The target is a DUF4031 domain-containing protein from Dermabacteraceae: MTVYADTPRWPRHGMLWGHLISDTSLSELHAAAERAGLPPRSFDLDHYDWPEPARESLVETGVRFVGDRELTRILLASGLRVKLLDRPTARARRSAEHAAALGLDTVPRDLILGLRGHVDPLPAQPGAFRLTRDRPEGPPRIEAHDAAGRRAAQEMLTHLDALSRARTGRGFVGQVMDGPPR

The starting design is a minibinder of 73 residues: KRWRSEDHPDAELTLLSDDRARVLINGELYKGVLRAAGINPQGREVRVFPLWPADADPDKYLPPHVEFTLLPD

Predicted complex (target, then binder):
Amino acid sequence: MTVYADTPRWPRHGMLWGHLISDTSLSELHAAAERAGLPPRSFDLDHYDWPEPARESLVETGVRFVGDRELTRILLASGLRVKLLDRPTARARRSAEHAAALGLDTVPRDLILGLRGHVDPLPAQPGAFRLTRDRPEGPPRIEAHDAAGRRAAQEMLTHLDALSRARTGRGFVGQVMDGPPR
Amino acid sequence: KRWRSEDHPDAELTLLSDDRARVLINGELYKGVLRAAGINPQGREVRVFPLWPADADPDKYLPPHVEFTLLPD
């Protein structure tokens, strides 16, 4: 049971980024990421993305550093890899499961209940929106291209808050990406 | 159309279709699939592609994401 990281080498947002995986389970991966102080939103189906400034925390956590090809080989051998062509289906399944847990009848294009992971970025479609709420009753972060998308996001948040309060006594925490039918 | 990546200023994007791309970075050829598109604060189109080397099996590569912004003109 080991957690592995590759060396950060891919620039994004002015930093170099690497990947973090487990050879055993997502539970082991999440525990290691939490110990290292990685944001839960950095989780992406089968790995965490981590920026170079987090290296010291990962070292202190005891992860093993390997090359990027070896990291991918380990992930494949573990059976945890979500292959590129399978990613849309995996996100749809997650969204359906999280909608069911919340009692939401119409499944959005992408939905996460809670803090772990992230939905797909906002598509370039009119009326689409991407909404993030990281704390109960906290300010939402809304991305949209137009007034229709902003209205749809606010209506969705009102609905999600009602469902979440009915089930847990607390407002919605999570992310949603949705838009008009294709 | 011309696209630029701030993170990879040498990258050259060629769109093969609405959702497929070829990207050249420092002489190395990559394939990409569109993951996201949007509009930045300057009103310019943005597209995000996970990229893998053109000669690699995408199932055996954990692709980084590269963001491109549509240039004026």

The site includes a target strand carrying Trp10, Pro11 and Arg12, a pair of target histidines, His19 and His47, and a stretch that mixes basic and hydrophobic side chains, including target Arg81, Lys83, Leu84 and Arg87. The binder also meets a target loop running from His118 to Ala124.

All structures and effects on binding described here come from computation, with no experiment behind them. Each round makes one substitution in the template, the best binder design so far, and is judged against it.

## Round 1: L62R

Binder Leu62 sits in a loop and rests against target His19 and His47. What happens with arginine there?

The variant comes out far behind in the prediction and is dropped. No reliable bound arrangement emerges, so we can only infer that a long, positive side chain suits this spot poorly.

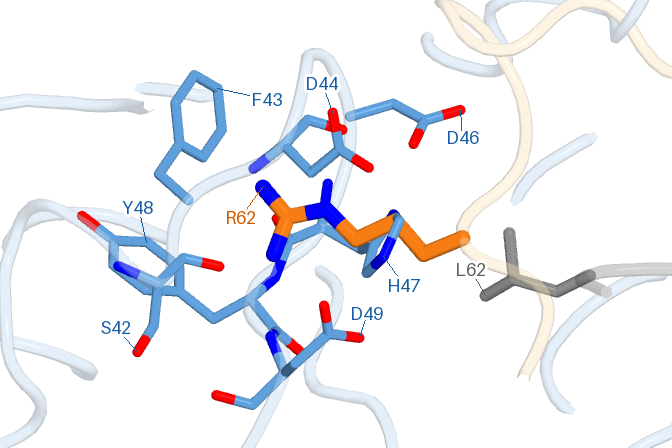
L62R is overlaid on the earlier design's pose, with the old side chain gray, the new one orange and target residues, including Asp44, Asp46, His47 and Asp49, blue. Throughout, dashed lines are the polar contacts of just the one model drawn; the discussion ignores those that don't recur across predictions.

## Round 2: R35K

On the binder's third strand, Arg35 hydrogen-bonds to target His118 and forms a salt bridge with Asp120, while lying near the like charges of target Arg87 and Arg91. How does lysine compare?

The two come out about level in the prediction, and arginine stays. Lysine pairs with target Asp44 instead, so one salt bridge may make up for the other.

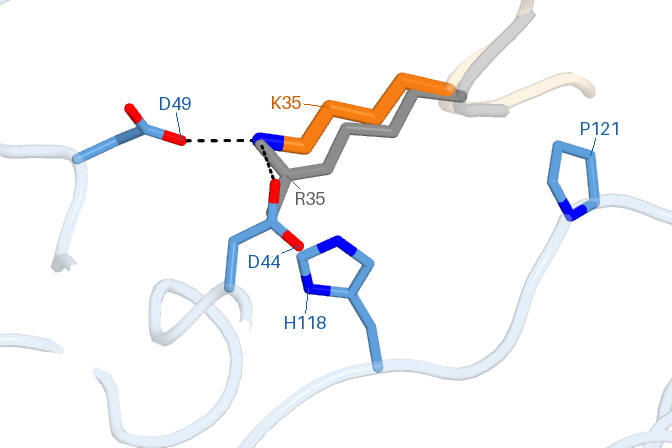
R35K is shown with the old binder overlaid on the new pose, near target Asp44, Asp49, His118 and Pro121.

## Round 3: K60L

Binder Lys60, in a loop, only grazes target Thr72 and Leu76. Does leucine make a difference?

It comes out ahead in the prediction, and K60L enters the template. Leucine touches the same residues just as lightly, while binder Tyr61 gains contact with target Arg69 and binder Ile25 loses target Trp10. A nonpolar side chain plausibly suits this patch of target helix better than a charged one.

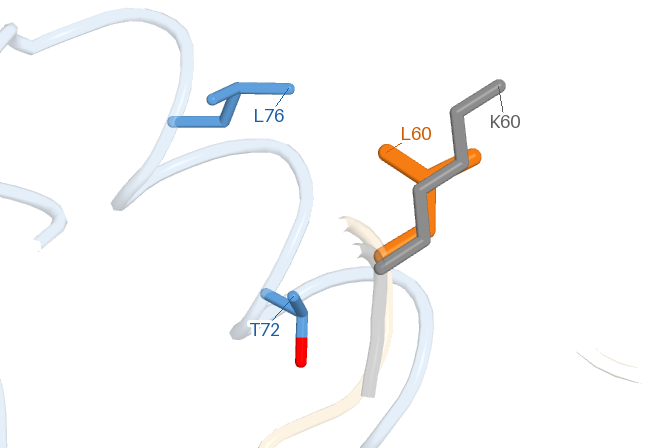
K60L appears beside target Thr72 and Leu76.

## Round 4: D7E

Binder loop residue Asp7 lies against target Pro11 and Arg12 and hydrogen-bonds to the backbone of target His13. What does a longer acid do?

The prediction puts glutamate behind, so aspartate remains. The hydrogen bond and the Arg12 contact survive, but the Pro11 contact goes, suggesting that the shorter side chain fits more snugly.

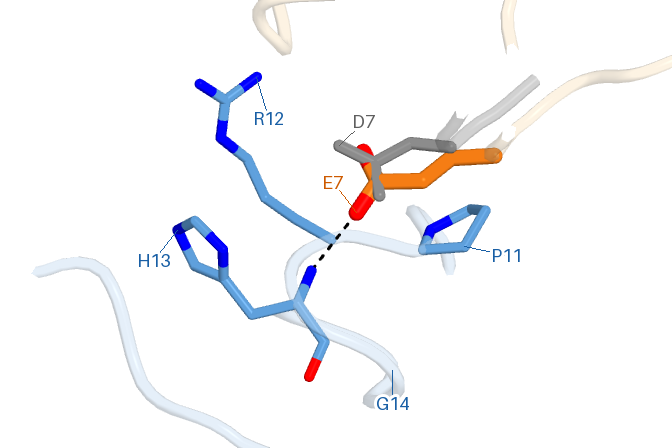
D7E is drawn with target Pro11, Arg12, His13 and Gly14.

## Round 5: A56E

Ala56, in a binder loop, brushes target Arg69. How does glutamate fare next to that positive charge?

It falls far behind in the prediction and is discarded. With no dependable model of the complex, the cause is uncertain, though the loop may need a small residue to hold its shape.

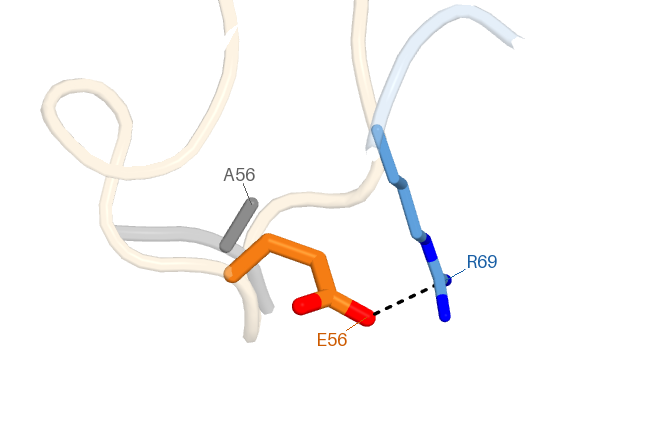
A56E is shown next to target Arg69.

## Round 6: P58D

In the same binder loop, Pro58 makes glancing contact with target Arg81 and Leu84. What follows from changing it to aspartate?

This design comes out far behind in the prediction, and proline is kept. The variant cannot be placed on the target with confidence. Proline restricts the backbone, so its removal may loosen the loop.

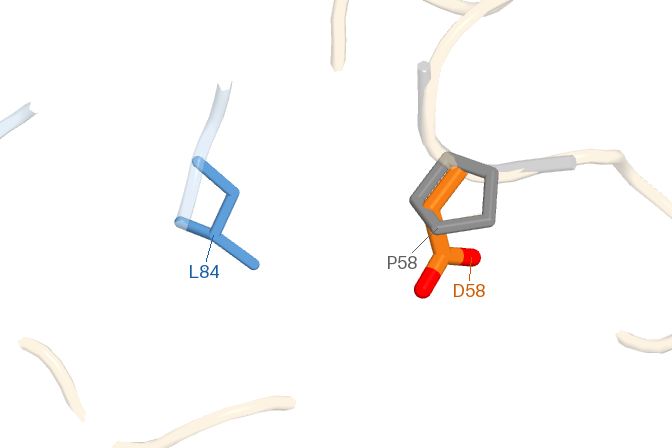
P58D appears with target Leu84.

## Round 7: A37I

Binder Ala37, on the third strand, lightly touches target Leu122, Pro123 and Ala124. Does the bulk of isoleucine matter?

The prediction is essentially a tie, leaving the template unchanged. Isoleucine only skims the same residues, so its extra nonpolar surface probably goes unburied.

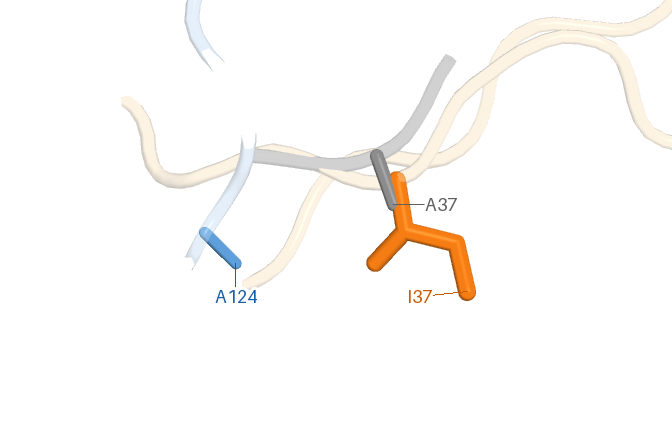
A37I is drawn beside target Ala124.

## Round 8: P50Y

Pro50, on the binder's fourth strand, rests on target Leu84. What does tyrosine do in its place?

Tyrosine comes out ahead in the prediction, and P50Y joins K60L in the template. It keeps the Leu84 contact, lies against target Arg87 and hydrogen-bonds to target Asp44. A ring tipped with a hydroxyl seems well matched to this partly nonpolar, partly charged surface.

Elsewhere, binder Arg35 and Ala36 settle against target His118 and Asp120, respectively, and binder Ile39 forms a backbone hydrogen bond with target Leu122. These may contribute too, although binder Tyr61 loses target Arg69.

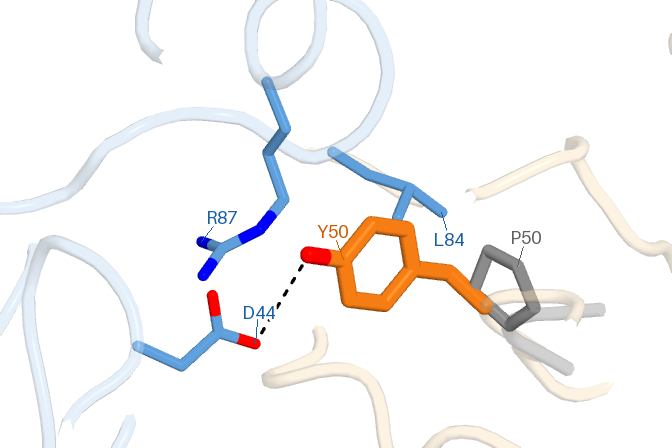
P50Y is shown among target Asp44, Leu84 and Arg87.

## Round 9: V48E

On the same binder strand, Val48 just reaches target Pro121. How is an acid received here?

It comes out roughly even in the prediction and is not adopted. Glutamate grazes target Arg12 without forming a salt bridge, and binder Arg35 gains a hydrogen bond to target His118. Position 48 is probably too peripheral for this exchange to count.

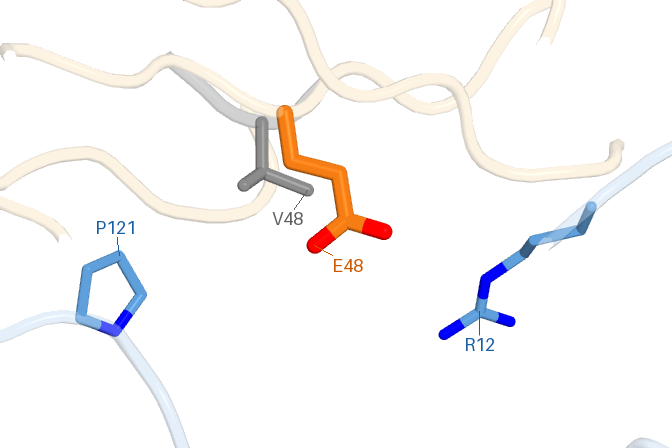
V48E appears with target Arg12 and Pro121.

## Round 10: P64T

Binder Pro64, on the fifth strand, lies against target Trp10. What is the effect of threonine?

The variant lands far behind in the prediction and is set aside. Threonine still meets Trp10, but binder Tyr50 switches its hydrogen bond from target Asp44 to Arg91, and packing against target His118 and Pro121 is lost. New contacts with target Arg81 and His19 apparently fail to offset this rearrangement.

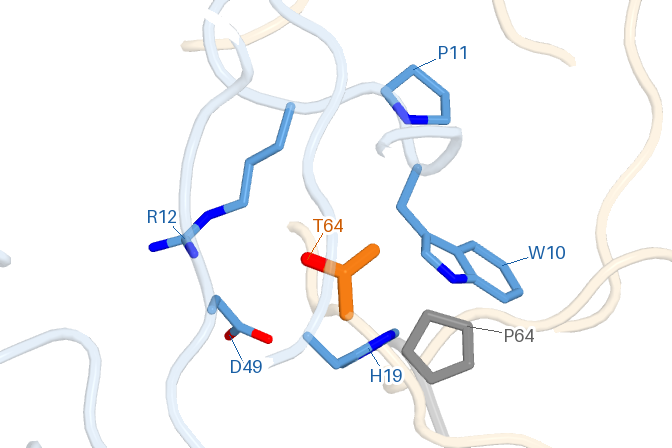
P64T is drawn with target Trp10, Pro11, Arg12, His19 and Asp49.

## Round 11: L60E

Binder Leu60 sits at the edge of target Thr72 and Leu76. What if it becomes glutamate?

Glutamate comes out behind in the prediction, so leucine stays. A salt bridge forms with target Arg69, but the one between binder Asp59 and target Lys83 disappears. With both lysine and glutamate trailing leucine, this position appears to prefer a nonpolar side chain to either charge.

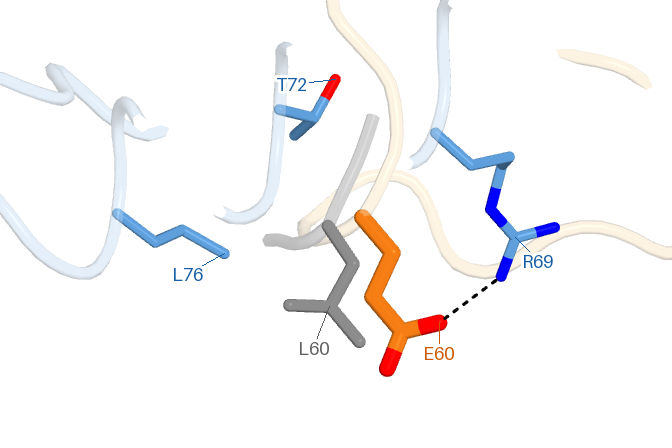
L60E is shown near target Arg69, Thr72 and Leu76.

## Round 12: W52Y

Trp52, on the binder's fourth strand, presses against target Leu84. How does a smaller aromatic residue compare?

In the prediction tyrosine comes out behind, and tryptophan is retained. The Leu84 contact persists and binder Leu51 reaches target Trp10, but binder Arg35 loses its packing with target His118 and its salt bridge to Asp120. The larger ring may help seat the binder for those interactions.

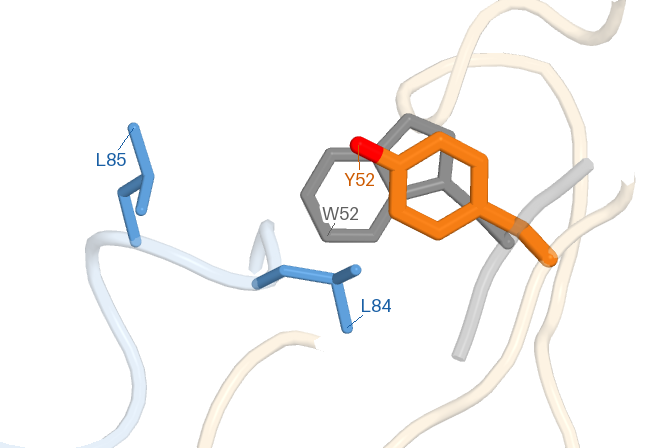
W52Y appears beside target Leu84 and Leu85.

## Round 13: L62Y

Binder Leu62 now nestles against target His19, His47 and Leu75. What comes of putting tyrosine there?

The prediction places it far behind, and the template stands. Tyrosine keeps those neighbors, reaches target Arg81, and hydrogen-bonds to target Asp46 and His47 and, through its backbone, Thr72. These added contacts do not explain the result. Fitting the ring may shift the binder, since packing against target His118 and Asp120 is lost.

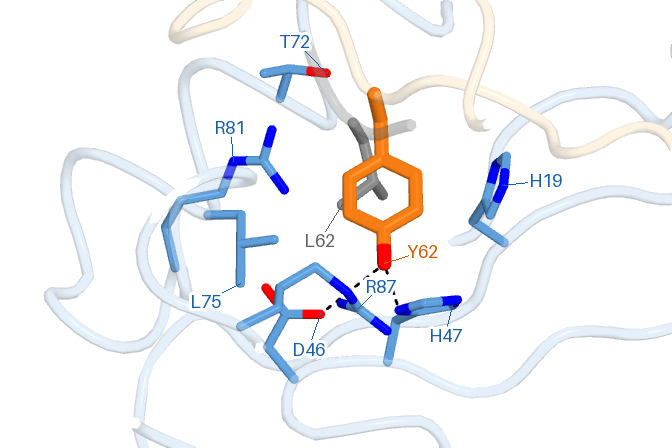
L62Y is drawn among target His19, Asp46, His47, Thr72, Leu75 and Arg81.

## Round 14: L60P

Binder Leu60 has only light contact with target Thr72 and Leu76. How does its loop respond to proline?

Proline comes out far behind in the prediction and is not kept. No trustworthy complex is obtained. Nonpolar character alone seems insufficient here, perhaps because proline forces an unsuitable backbone shape.

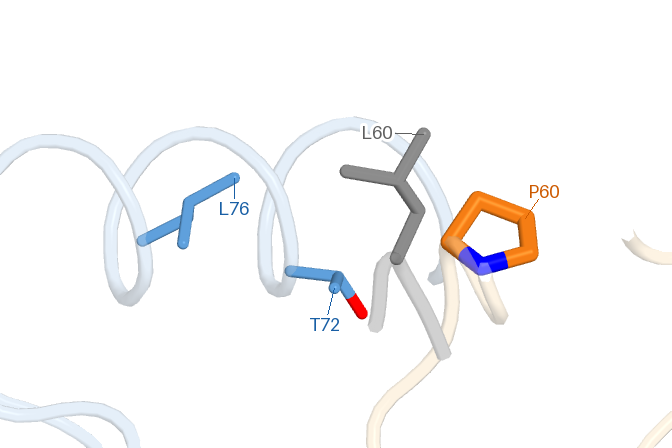
L60P is shown with target Thr72 and Leu76.

## Round 15: P63I

Binder loop residue Pro63 leans on target Leu84. What changes with isoleucine?

The design ends up behind in the prediction, so proline remains. Isoleucine also contacts Leu84, but binder Tyr50 loses its hydrogen bond to target Asp44, and packing against target His118 and Pro121 goes. Proline's rigidity may keep these other contacts aligned.

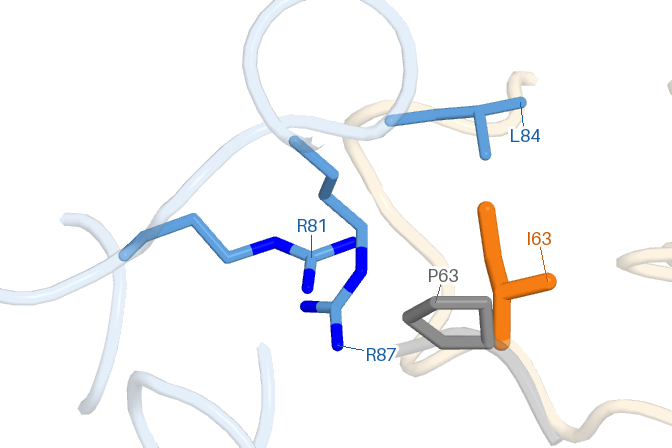
P63I appears near target Arg81, Leu84 and Arg87.

## Round 16: H65E

His65, on the binder's fifth strand, hydrogen-bonds to target Arg12 and touches both it and target His118. How does a negative charge fare?

Neither design comes out clearly ahead in the prediction, and histidine stays. Glutamate makes a salt bridge with Arg12 and a backbone hydrogen bond to target Trp10, but sits close to target Asp44 and Asp49. Attraction and repulsion may roughly cancel.

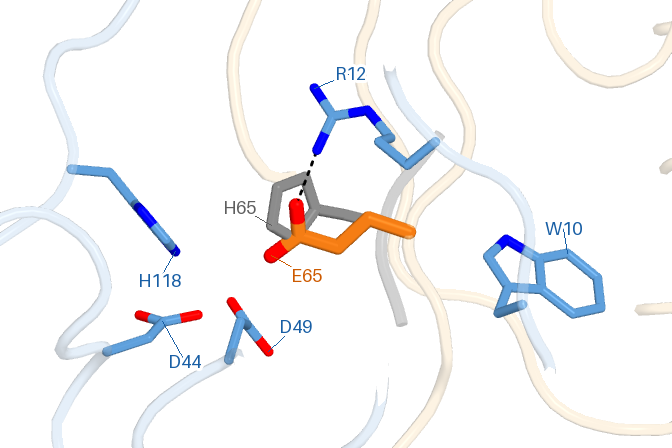
H65E is drawn with target Trp10, Arg12, Asp44, Asp49 and His118.

## Round 17: P64E

Binder Pro64 still rests on target Trp10. What happens when glutamate replaces it?

The variant comes out ahead in the prediction, and P64E enters the template. Glutamate keeps the Trp10 contact, which binder Leu51 now shares. Binder Trp52 reaches target Leu85, and binder Leu62 trades target His47 for Leu71.

Since threonine falls far behind here, simply removing proline cannot be the explanation. Glutamate's flexible stem, unbranched near the backbone, may lie along the tryptophan ring while letting nearby nonpolar residues settle.

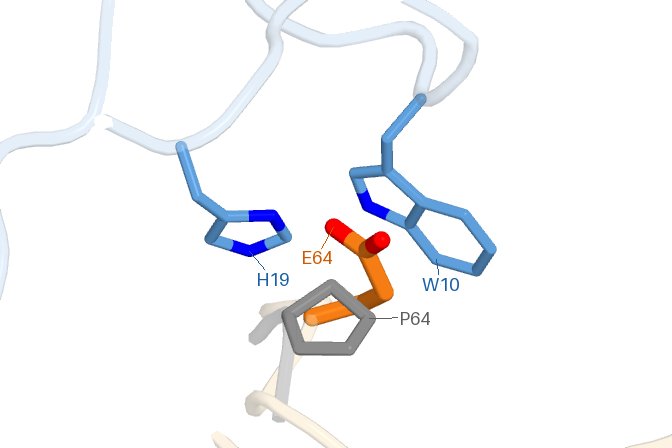
P64E is shown beside target Trp10 and His19.

## Round 18: L62D

In this template, binder Leu62 contacts target His19 and Leu71. What does aspartate do there?

It comes out behind in the prediction, and leucine is kept. Aspartate holds on to His19 and hydrogen-bonds to target Thr72, but loses Leu71 and approaches the like charge of target Asp6. Binder Ile25 and Tyr30 also part from target Trp10. Together with arginine and tyrosine, this points to a preference for a medium-sized, nonpolar side chain.

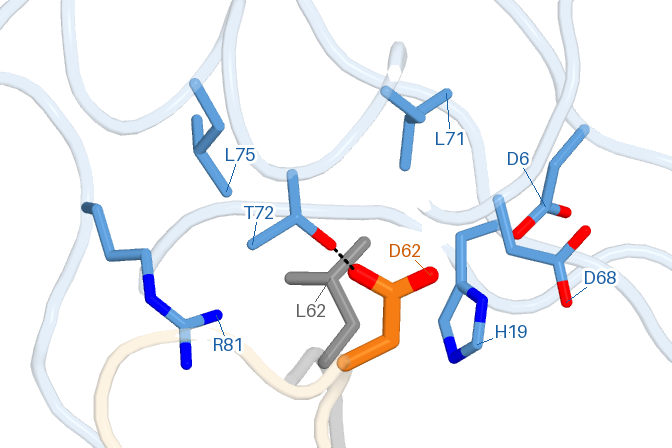
L62D appears among target residues including Asp6, His19, Leu71 and Thr72.

## What the predictions favor

The best design carries P50Y, K60L and P64E. It comes out far ahead of the starting design in the prediction, with a confidently modelled interface.

Its sequence is: KRWRSEDHPDAELTLLSDDRARVLINGELYKGVLRAAGINPQGREVRVFYLWPADADPDLYLPEHVEFTLLPD

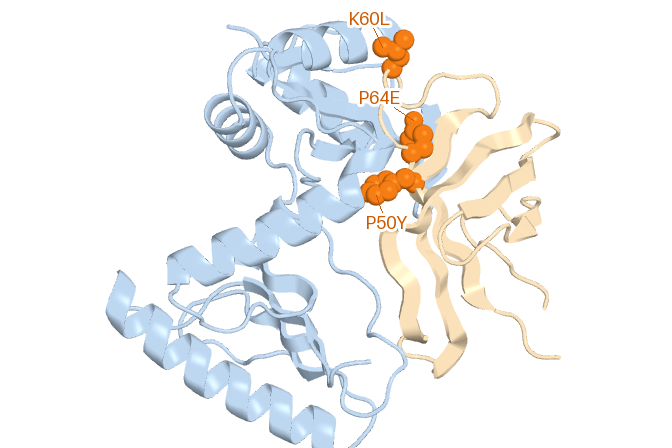
The whole final complex is shown with the target pale blue, the binder pale orange and the side chains that differ from the start as orange spheres.

The predictions favor a binder that covers the target's hydrophobic patches. Binder His8, Ile25, Tyr30, Leu51 and Glu64 gather around target Trp10, while binder Val33, Tyr50, Trp52 and Pro63 cover the patch formed by target Leu84 and Leu85. Polar links accompany this packing: binder Asp7 to the backbone of target His13, binder Tyr50 to target Asp44, binder Asp59 to target Lys83, and binder Arg35 to target Asp120.

Among the binder residues tried, the predicted preferences are a short acid at 7, tyrosine at 50, the larger aromatic ring at 52, leucine at 60 and 62, and glutamate at 64. Either arginine or lysine serves at 35, and positions 37, 48 and 65 tolerate the substitutions tested without gain.

The binder stretch from 56 to 64 calls for the most care. The predictions favor keeping Ala56, Pro58 and Pro63, and avoiding proline or a charge at 60, charged or bulky residues at 62, and threonine at 64. They do not reliably reward an extra hydrogen bond or salt bridge when contacts elsewhere are lost.